# Edits to a minibinder against a THAP4-like beta-barrel protein

The target is a THAP4-like heme-binding beta-barrel domain-containing protein from Chrysomelidae.

Target sequence: MASKTTKIADVVKPLSWLLGTWKSINACSVFPTMKEPVKYHELLTFSSIGDPFLIYNSLTWDEKNTKYMHVEGGHLRIMEDGCSVTLLTSQNFGICSVEDGKLENNSIQVDATIISHSKFCPKKVCGIRRCFCLNKEGKLEYKMCLQTEEVPLTEHLVVCYEKLNAKNKKKKC

Starting binder sequence: MAELTREERRFAASYYREQGNVHMEVIVILAASDAPYDDEEIADAREFYAENGLEWTDELEAQLRS

The two are predicted to dock like this:
């Protein structure tokens, strides 16, 4: 009898709390060089097809729902130690990154160890830090800190997400 | 648990369709939202399902219209 559960590779099971599609309920972009905070919308997805990594995707768009903003994709891996993680990303503003860090409980922090820029990238990014944490209410909290040539590593994106709910959930017996 | 507004739903579905991301567009269509699908939205979703070989059922349509 085939398993009814979606299988994920054993090595990535410590990351299972990230699986699914998450909708921002407050998402804010801030930075010292900005005149004021900017609110936006986001769909964030961690998914698995059974390989020893999670697939990472992020779509952000403006508050009026007219234009996409930041789009990012990549892969999240975890070592057999159950705590060393690497996030590999590429994003529409012309940056690719390798970000290394640790999982502790339902919290991940990664820092970029490699950042590569395409020729059309408008601004040099010198550092990236990301923190993902599942809180006691089951909401996903995210903070991204950004370092540029002029600004030290400083908070830039602050988001709280809830798991995106399916319309008319199936009843269970 | 989160739901999408009508405008968020339309934006995200349109984006994923342009990208050819059938999986994510289905997720958006099936997501809870603050407004039922109107006739135009239903016609558009049915077309998407047909073009991608996905099964459209009366139950699905009733859910989206509710």
């Amino acid at each position: 009898m085939a398993s009814k559960t979606t299988k994920i590779a054993d090595v990535v099971k410590p990351l299972s709390w990230l699986l699914g599609t998450w909708k921002s309920i407050n998402a804010c972009s801030v930075f010292p060089t900005m005149k004021e905070p900017v609110k936006y919308h986001e769909l964030l997805t961690f998914s698995s097809i059974g390989d020893p990594f999670l697939i990472y995707n992020s779509l952000t768009w403006d508050e009026k729902n007219t234009k996409y903003m930041h789009v990012e994709g990549g892969h999240l891996r975890i070592m057999e130690d159950g705590c060393s993680v690497t996030l590999l990303t590429s994003q529409n503003f012309g940056i690719c990154s390798v970000e290394d860090g640790k999982l502790e409980n339902n919290s991940i922090q990664v820092d970029a160890t490699i950042i590569s820029h395409s020729k059309f990238c408008p601004k040099k990014v010198c550092g990236i830090r990301r923190c993902f944490c599942l809180n006691k209410e089951g909401k996903l909290e995210y903070k991204m800190c950004l370092q540029t040539e002029e600004v030290p590593l400083t908070e830039h994106l602050v988001v709280c997400y809830e798991k995106l709910n399916a319309k008319n959930k199936k009843k269970k017996c | 648990m989160a739901e999408l507004t009508r405008e968020e739903r339309r934006f995200a579905a349109s984006y994923y369709r342009e990208q050819g991301n059938v999986h994510m567009e289905v997720i958006v269509i099936l997501a809870a939202s603050d407004a039922p699908y109107d006739d135009e939205e239903i016609a558009d979703a049915r077309e998407f399902y047909a073009e991608n070989g996905l099964e459209w059922t009366d139950e699905l349509e009733a859910q989206l219209r509710s």

All structures and effects on binding are computed, so they are plausible estimates rather than measurements.

## Step 1: F11S+S66E

F11S+S66E weakens predicted binding and is discarded. The binder's Phe11, in helix 1, rests against target Trp61 and the loop from Asn65 to Tyr68, while its terminal Ser66 only grazes target Lys167. The variant cannot be placed reliably. Losing the large hydrophobic ring is a likely cause, although this step does not separate the edits.

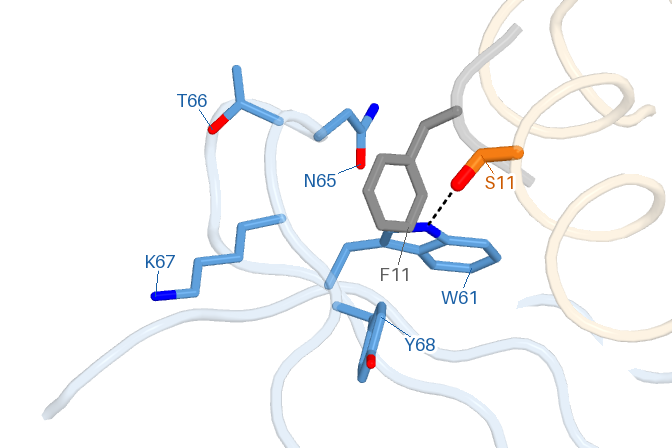
F11S near target Trp61 and Asn65 to Tyr68, with the old side chain gray, the new one orange and target residues blue. These views use one predicted model apiece and draw its polar contacts as dashes; the text goes by what most predictions agree on, which may be fewer bonds.

## Step 2: A32E

With A32E, predicted binding is much weaker, and the starting design stays. Ala32, in a binder loop, touches target Asn165 and shares a backbone hydrogen bond with it. Glutamate adds length and negative charge, but without a dependable pose the contacts do not explain the loss.

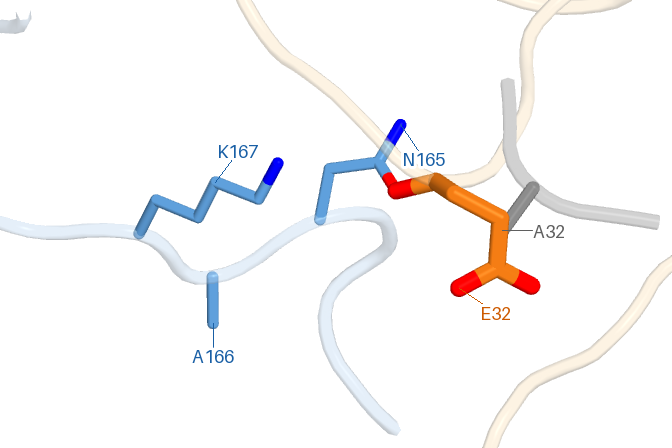
A32E beside target Asn165, Ala166 and Lys167.

## Step 3: M24P

M24P makes predicted binding much weaker and is dropped. Met24, in the binder's helix 2, lies against target Thr45, whereas the variant has no trustworthy placement. Proline lacks the amide hydrogen used in helical bonding, so it may distort the helix as well as shorten the side chain.

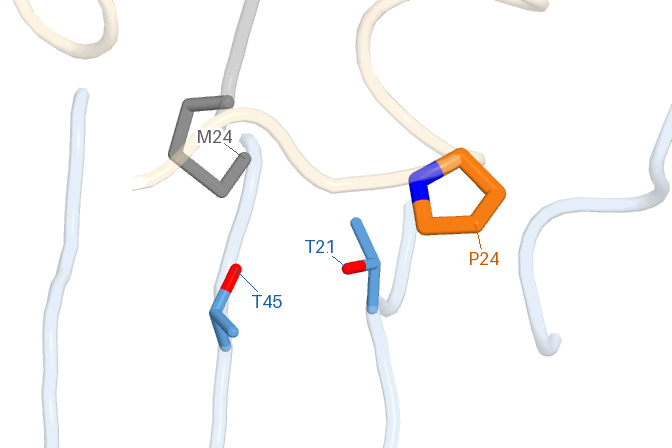
M24P laid onto the earlier design's pose, with target Thr21 and Thr45.

## Step 4: A32L+Q63L

Predicted binding is weaker with A32L+Q63L, and neither edit is kept. The binder's Ala32 pairs with the backbone of target Asn165, and its Gln63, in helix 4, brushes target Lys167 and Asn168. Both edits put hydrophobic groups near a largely polar loop, but the resulting pose is uncertain and neither can be singled out.

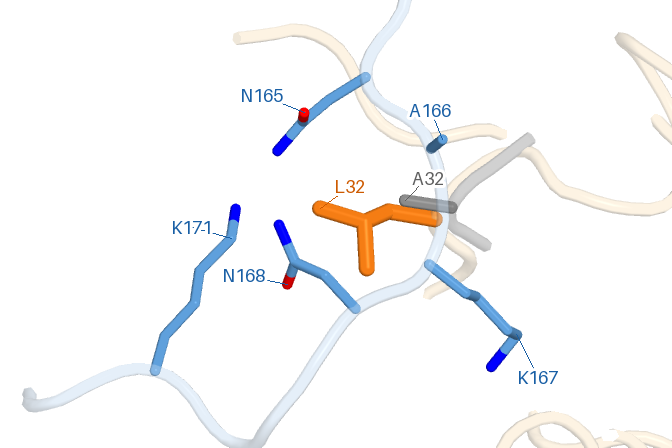
A32L with target Asn165 to Asn168 and Lys171.

## Step 5: Y16P+M24Y

Y16P+M24Y gives much weaker predicted binding and is set aside. Beforehand, the binder's Tyr16 meets target Leu59 and its Met24 meets target Thr45; afterwards, no reliable arrangement emerges. Proline may disrupt helix 1, the rigid tyrosine ring may fit poorly where flexible methionine lay, or both.

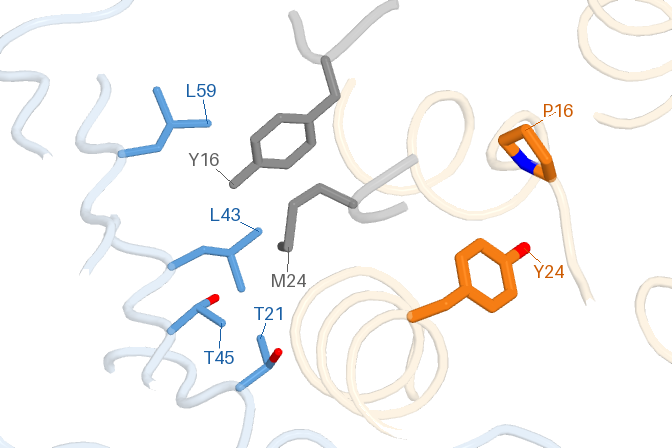
Y16P+M24Y laid onto the earlier design's pose, with target Thr21, Leu43, Thr45 and Leu59.

## Step 6: L4K+E8M

After L4K+E8M, predicted binding is much weaker, so the starting design remains the best design so far. The binder's Leu4 sits against target Lys23 and Leu164. Its Glu8 forms a salt bridge with target Lys23, hydrogen-bonds to His41 and touches Trp61. The variant's pose is unresolved, but removing the negative partner of Lys23 while adding a positive charge nearby is plausibly unfavorable.

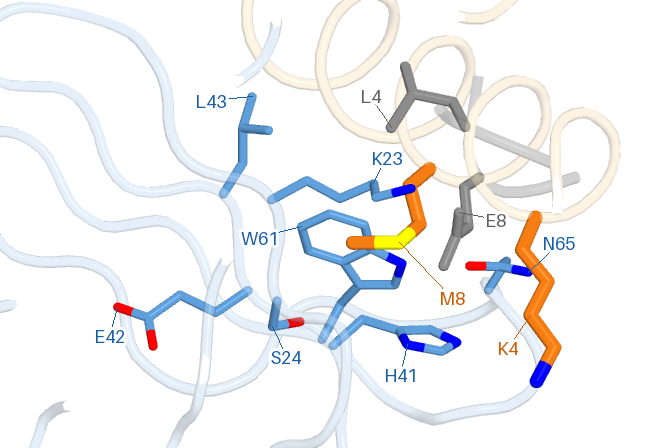
L4K+E8M with target residues including Lys23, His41 and Trp61.

## Step 7: L30R

L30R strengthens predicted binding and is carried forward. In the binder's helix 2, Arg30 keeps the backbone-to-backbone hydrogen bond that Leu30 makes with target Lys167, while binder Ala32 loses its packing against target Asn165. These contacts do not explain the gain. Arginine may simply suit the polar surroundings better.

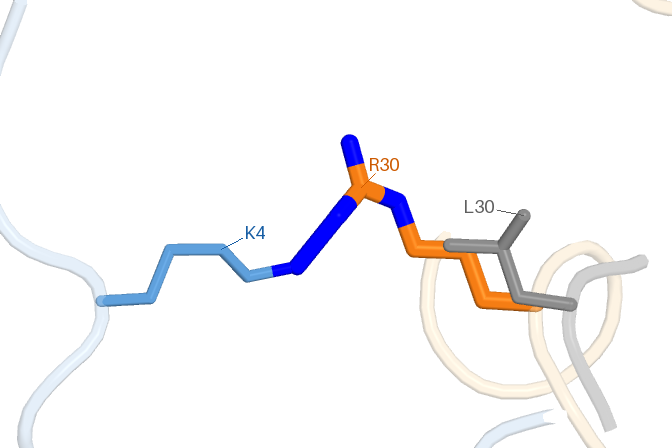
L30R with target Lys4.

## Step 8: L4E

Compared with the L30R design, L4E has weaker predicted binding and is not retained. Leu4, in the binder's opening loop, contacts target Lys23 and Leu164, but Glu4 finds no lasting partner. The binder shifts, and its Met1 and Ala2 lose their backbone hydrogen bonds to target Glu162. New contacts with target Trp61, Asn57 and Thr21 apparently do not compensate, suggesting that leucine's hydrophobic packing anchors this loop.

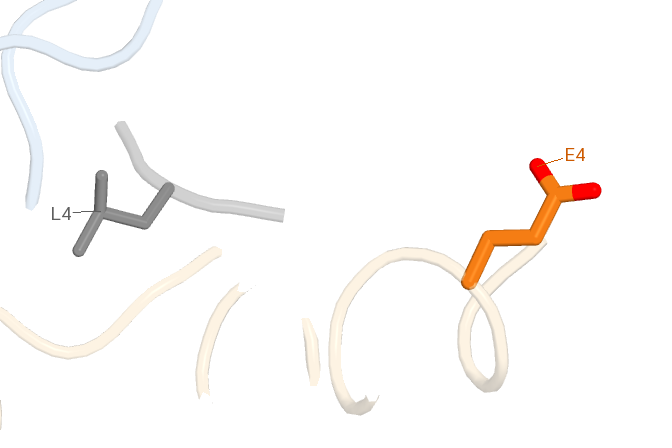
L4E with the old binder laid onto the new pose and no target residue close enough to draw.

## Step 9: S66E

S66E leaves predicted binding about the same and is not adopted. Either side chain at the binder's end only skims target Lys167, although binder Leu64 gains a backbone hydrogen bond to that lysine. This neutral result points to F11S as the likely cause of the loss in step 1.

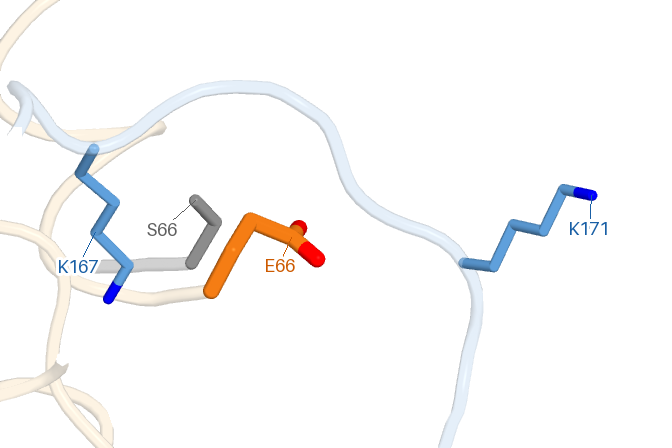
S66E near target Lys167 and Lys171.

## Step 10: L4Q+S33A

Predicted binding becomes much weaker with L4Q+S33A, and both edits are discarded. The binder's Gln4 loses leucine's contacts with target Lys23 and Leu164. In the loop after helix 2, Ala33 lightly touches target Leu164 and Lys169, where Ser33 has no steady partner. The pose shifts, with the same gains and losses elsewhere as in step 8. This again suggests that position 4 needs a hydrophobic side chain, though S33A may contribute.

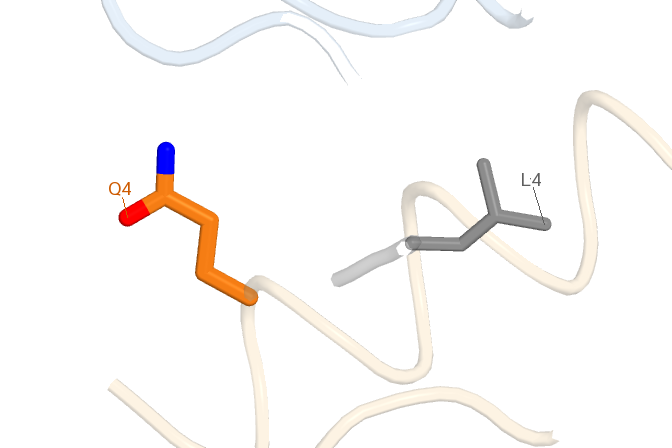
L4Q with the old binder laid onto the new pose and no target residue near enough to show.

## Step 11: S14V

With S14V, predicted binding is essentially unchanged, and the L30R design stays. Ser14, in the binder's helix 1, has no stable target contact, and Val14 just reaches target Tyr68. Binder Glu7 gains a hydrogen bond to target Asn65. Position 14 seems too peripheral for the small hydrophobic addition to matter.

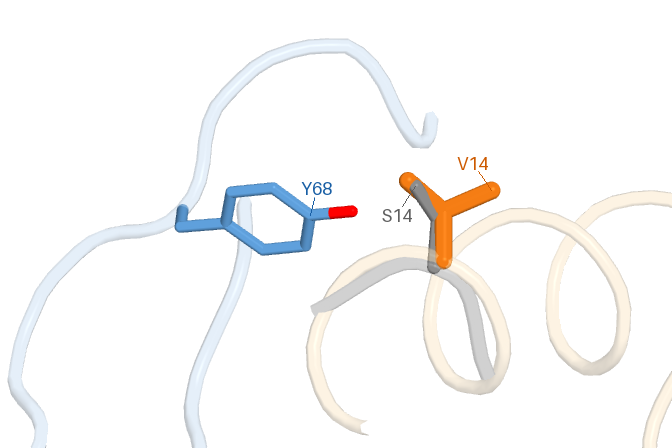
S14V beside target Tyr68.

## Step 12: A2V+A32E

A2V+A32E yields stronger predicted binding and becomes the best design so far. The binder's Val2 keeps alanine's contacts with target Lys23, Glu162 and Leu164, and its larger hydrophobic side chain also reaches Ile25. Binder Glu32 retains the backbone pairing with target Asn165 and now lies along Asn165, Ala166 and Lys167. Binder Ala12 also meets target Trp61.

A32E alone is strongly unfavorable in step 2, so its effect appears to depend on context, here Val2, Arg30 or both. The gain cannot be assigned to either new edit alone.

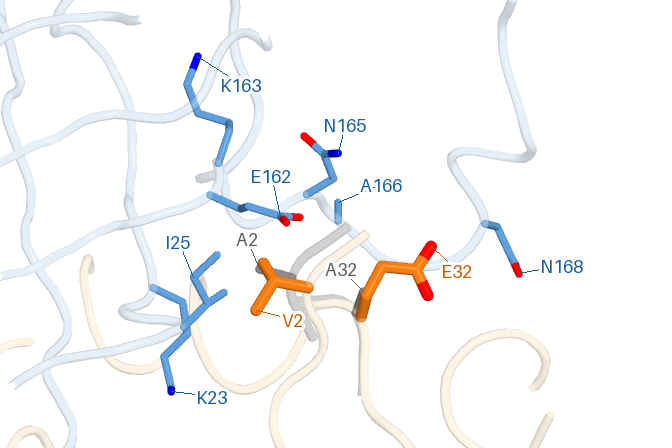
A2V+A32E with target residues including Lys23, Ile25, Glu162, Asn165 and Ala166.

## Step 13: F11K

F11K results in weaker predicted binding and is dropped. The binder's Lys11 keeps a backbone hydrogen bond to target Tyr68 and adds a bond to the backbone of Asn65, but loses phenylalanine's packing against target Trp61 and the adjoining loop. Contacts elsewhere are traded: binder His23 gains a hydrogen bond to target Ser47, for example, while binder Glu8 loses its bond to target His41. Polar bonds seem a poor substitute for hydrophobic cover over Trp61.

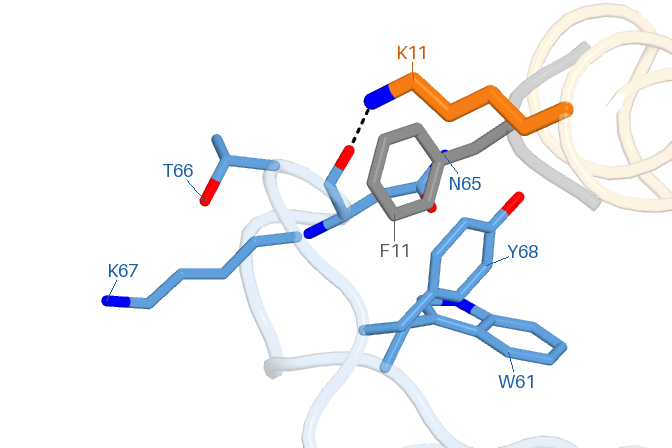
F11K with target Trp61 and Asn65 to Tyr68.

## Step 14: F11I

Predicted binding is weaker for F11I, so the binder keeps Phe11. Ile11 still meets target Trp61, Thr66 and Lys67 but no longer Asn65 or Tyr68, and binder Ala12 loses contact with Trp61. Hydrophobicity alone appears insufficient. Isoleucine branches next to the backbone, which may fit this helical site less well.

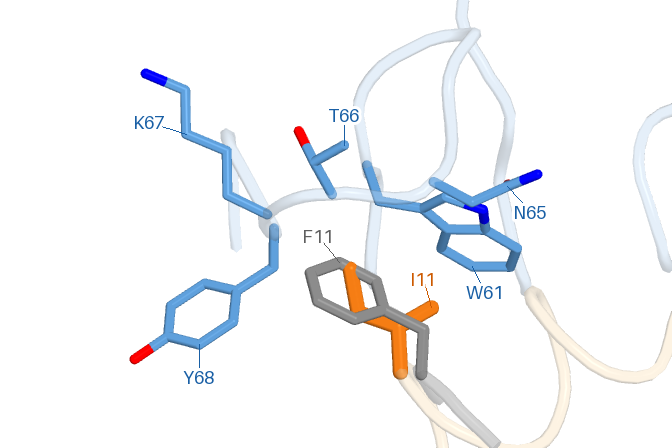
F11I with target Trp61 and Asn65 to Tyr68.

## Step 15: F11L+Y15V

F11L+Y15V makes predicted binding stronger, and both helix 1 edits are kept. The binder's Leu11 retains only target Trp61 and Lys67 from phenylalanine's partners. Its Val15 still contacts target Leu59 and Tyr68, but gives up tyrosine's contact with Val71 and the backbone hydrogen bond to Tyr68.

Elsewhere, binder Asn21 and His23 gain hydrogen bonds to target Asn57 and Ser47, respectively, and binder Met24 reaches Asn57. Binder Val2 loses its contact with target Ile25 and its bond to Glu162, and binder Glu7 stops packing against target Asn65. The smaller hydrophobic pair may let helix 2 settle against the target's strands, although neither edit is tested alone.

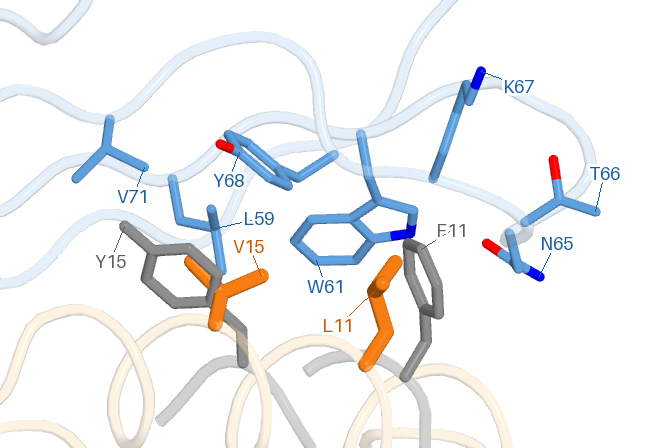
F11L+Y15V with target Leu59, Trp61, Asn65 to Tyr68 and Val71.

## Step 16: E3N+V28I

With E3N+V28I, predicted binding is much weaker, and the pair is discarded. The binder's Glu3 only brushes target Lys23 and Leu164, whereas Asn3 makes a backbone hydrogen bond to Lys23. Binder position 28, in helix 2, grazes target Leu43 either way. However, binder Leu4, Ile27 and Ala31 lose their packing against target Lys23, Thr21 and Leu164, respectively. The harm may therefore be indirect, arising from the lost charge, the added bulk or both.

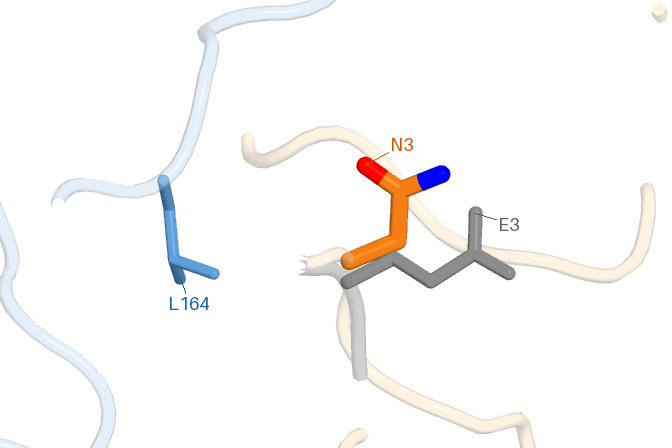
E3N near target Leu164.

## The resulting design

The best design overall comes from step 15 and carries A2V+F11L+Y15V+L30R+A32E. Its predicted binding is much stronger than that of the starting design, and its interface is modelled with confidence.

Final binder sequence: MVELTREERRLAASVYREQGNVHMEVIVIRAESDAPYDDEEIADAREFYAENGLEWTDELEAQLRS

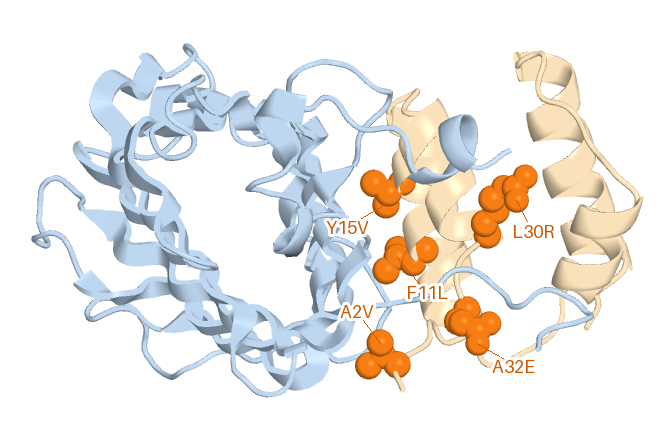
The final complex, with the target pale blue, the binder pale orange and side chains that differ from the start as orange spheres.

## What the predictions favor

In the binder's opening loop, the predictions favor hydrophobic Val2 and Leu4 against target Lys23 and Leu164. In helix 1, they favor acidic Glu8 paired with target Lys23, Leu11 against target Trp61 and Lys67, and Val15 and Tyr16 over target Leu59. Leucine and valine together do better at positions 11 and 15 than the original aromatic pair, despite touching less of the target themselves.

In and around helix 2, the preferred design uses polar Asn21 and His23 to bond with target Asn57 and Ser47, and hydrophobic Met24 and Ile27 to cover target Thr45 and Thr21. Binder positions 30 and 32 pair through their backbones with target Lys167 and Asn165. Arginine is favored at 30, while glutamate at 32 is supported only alongside Val2 and Arg30.

The predictions disfavor polar or charged residues at binder position 4, lysine, isoleucine and probably serine at 11, and proline within the contacting helices. Removing the charge of Glu3 or Glu8 also calls for caution, although each is tested only together with another edit.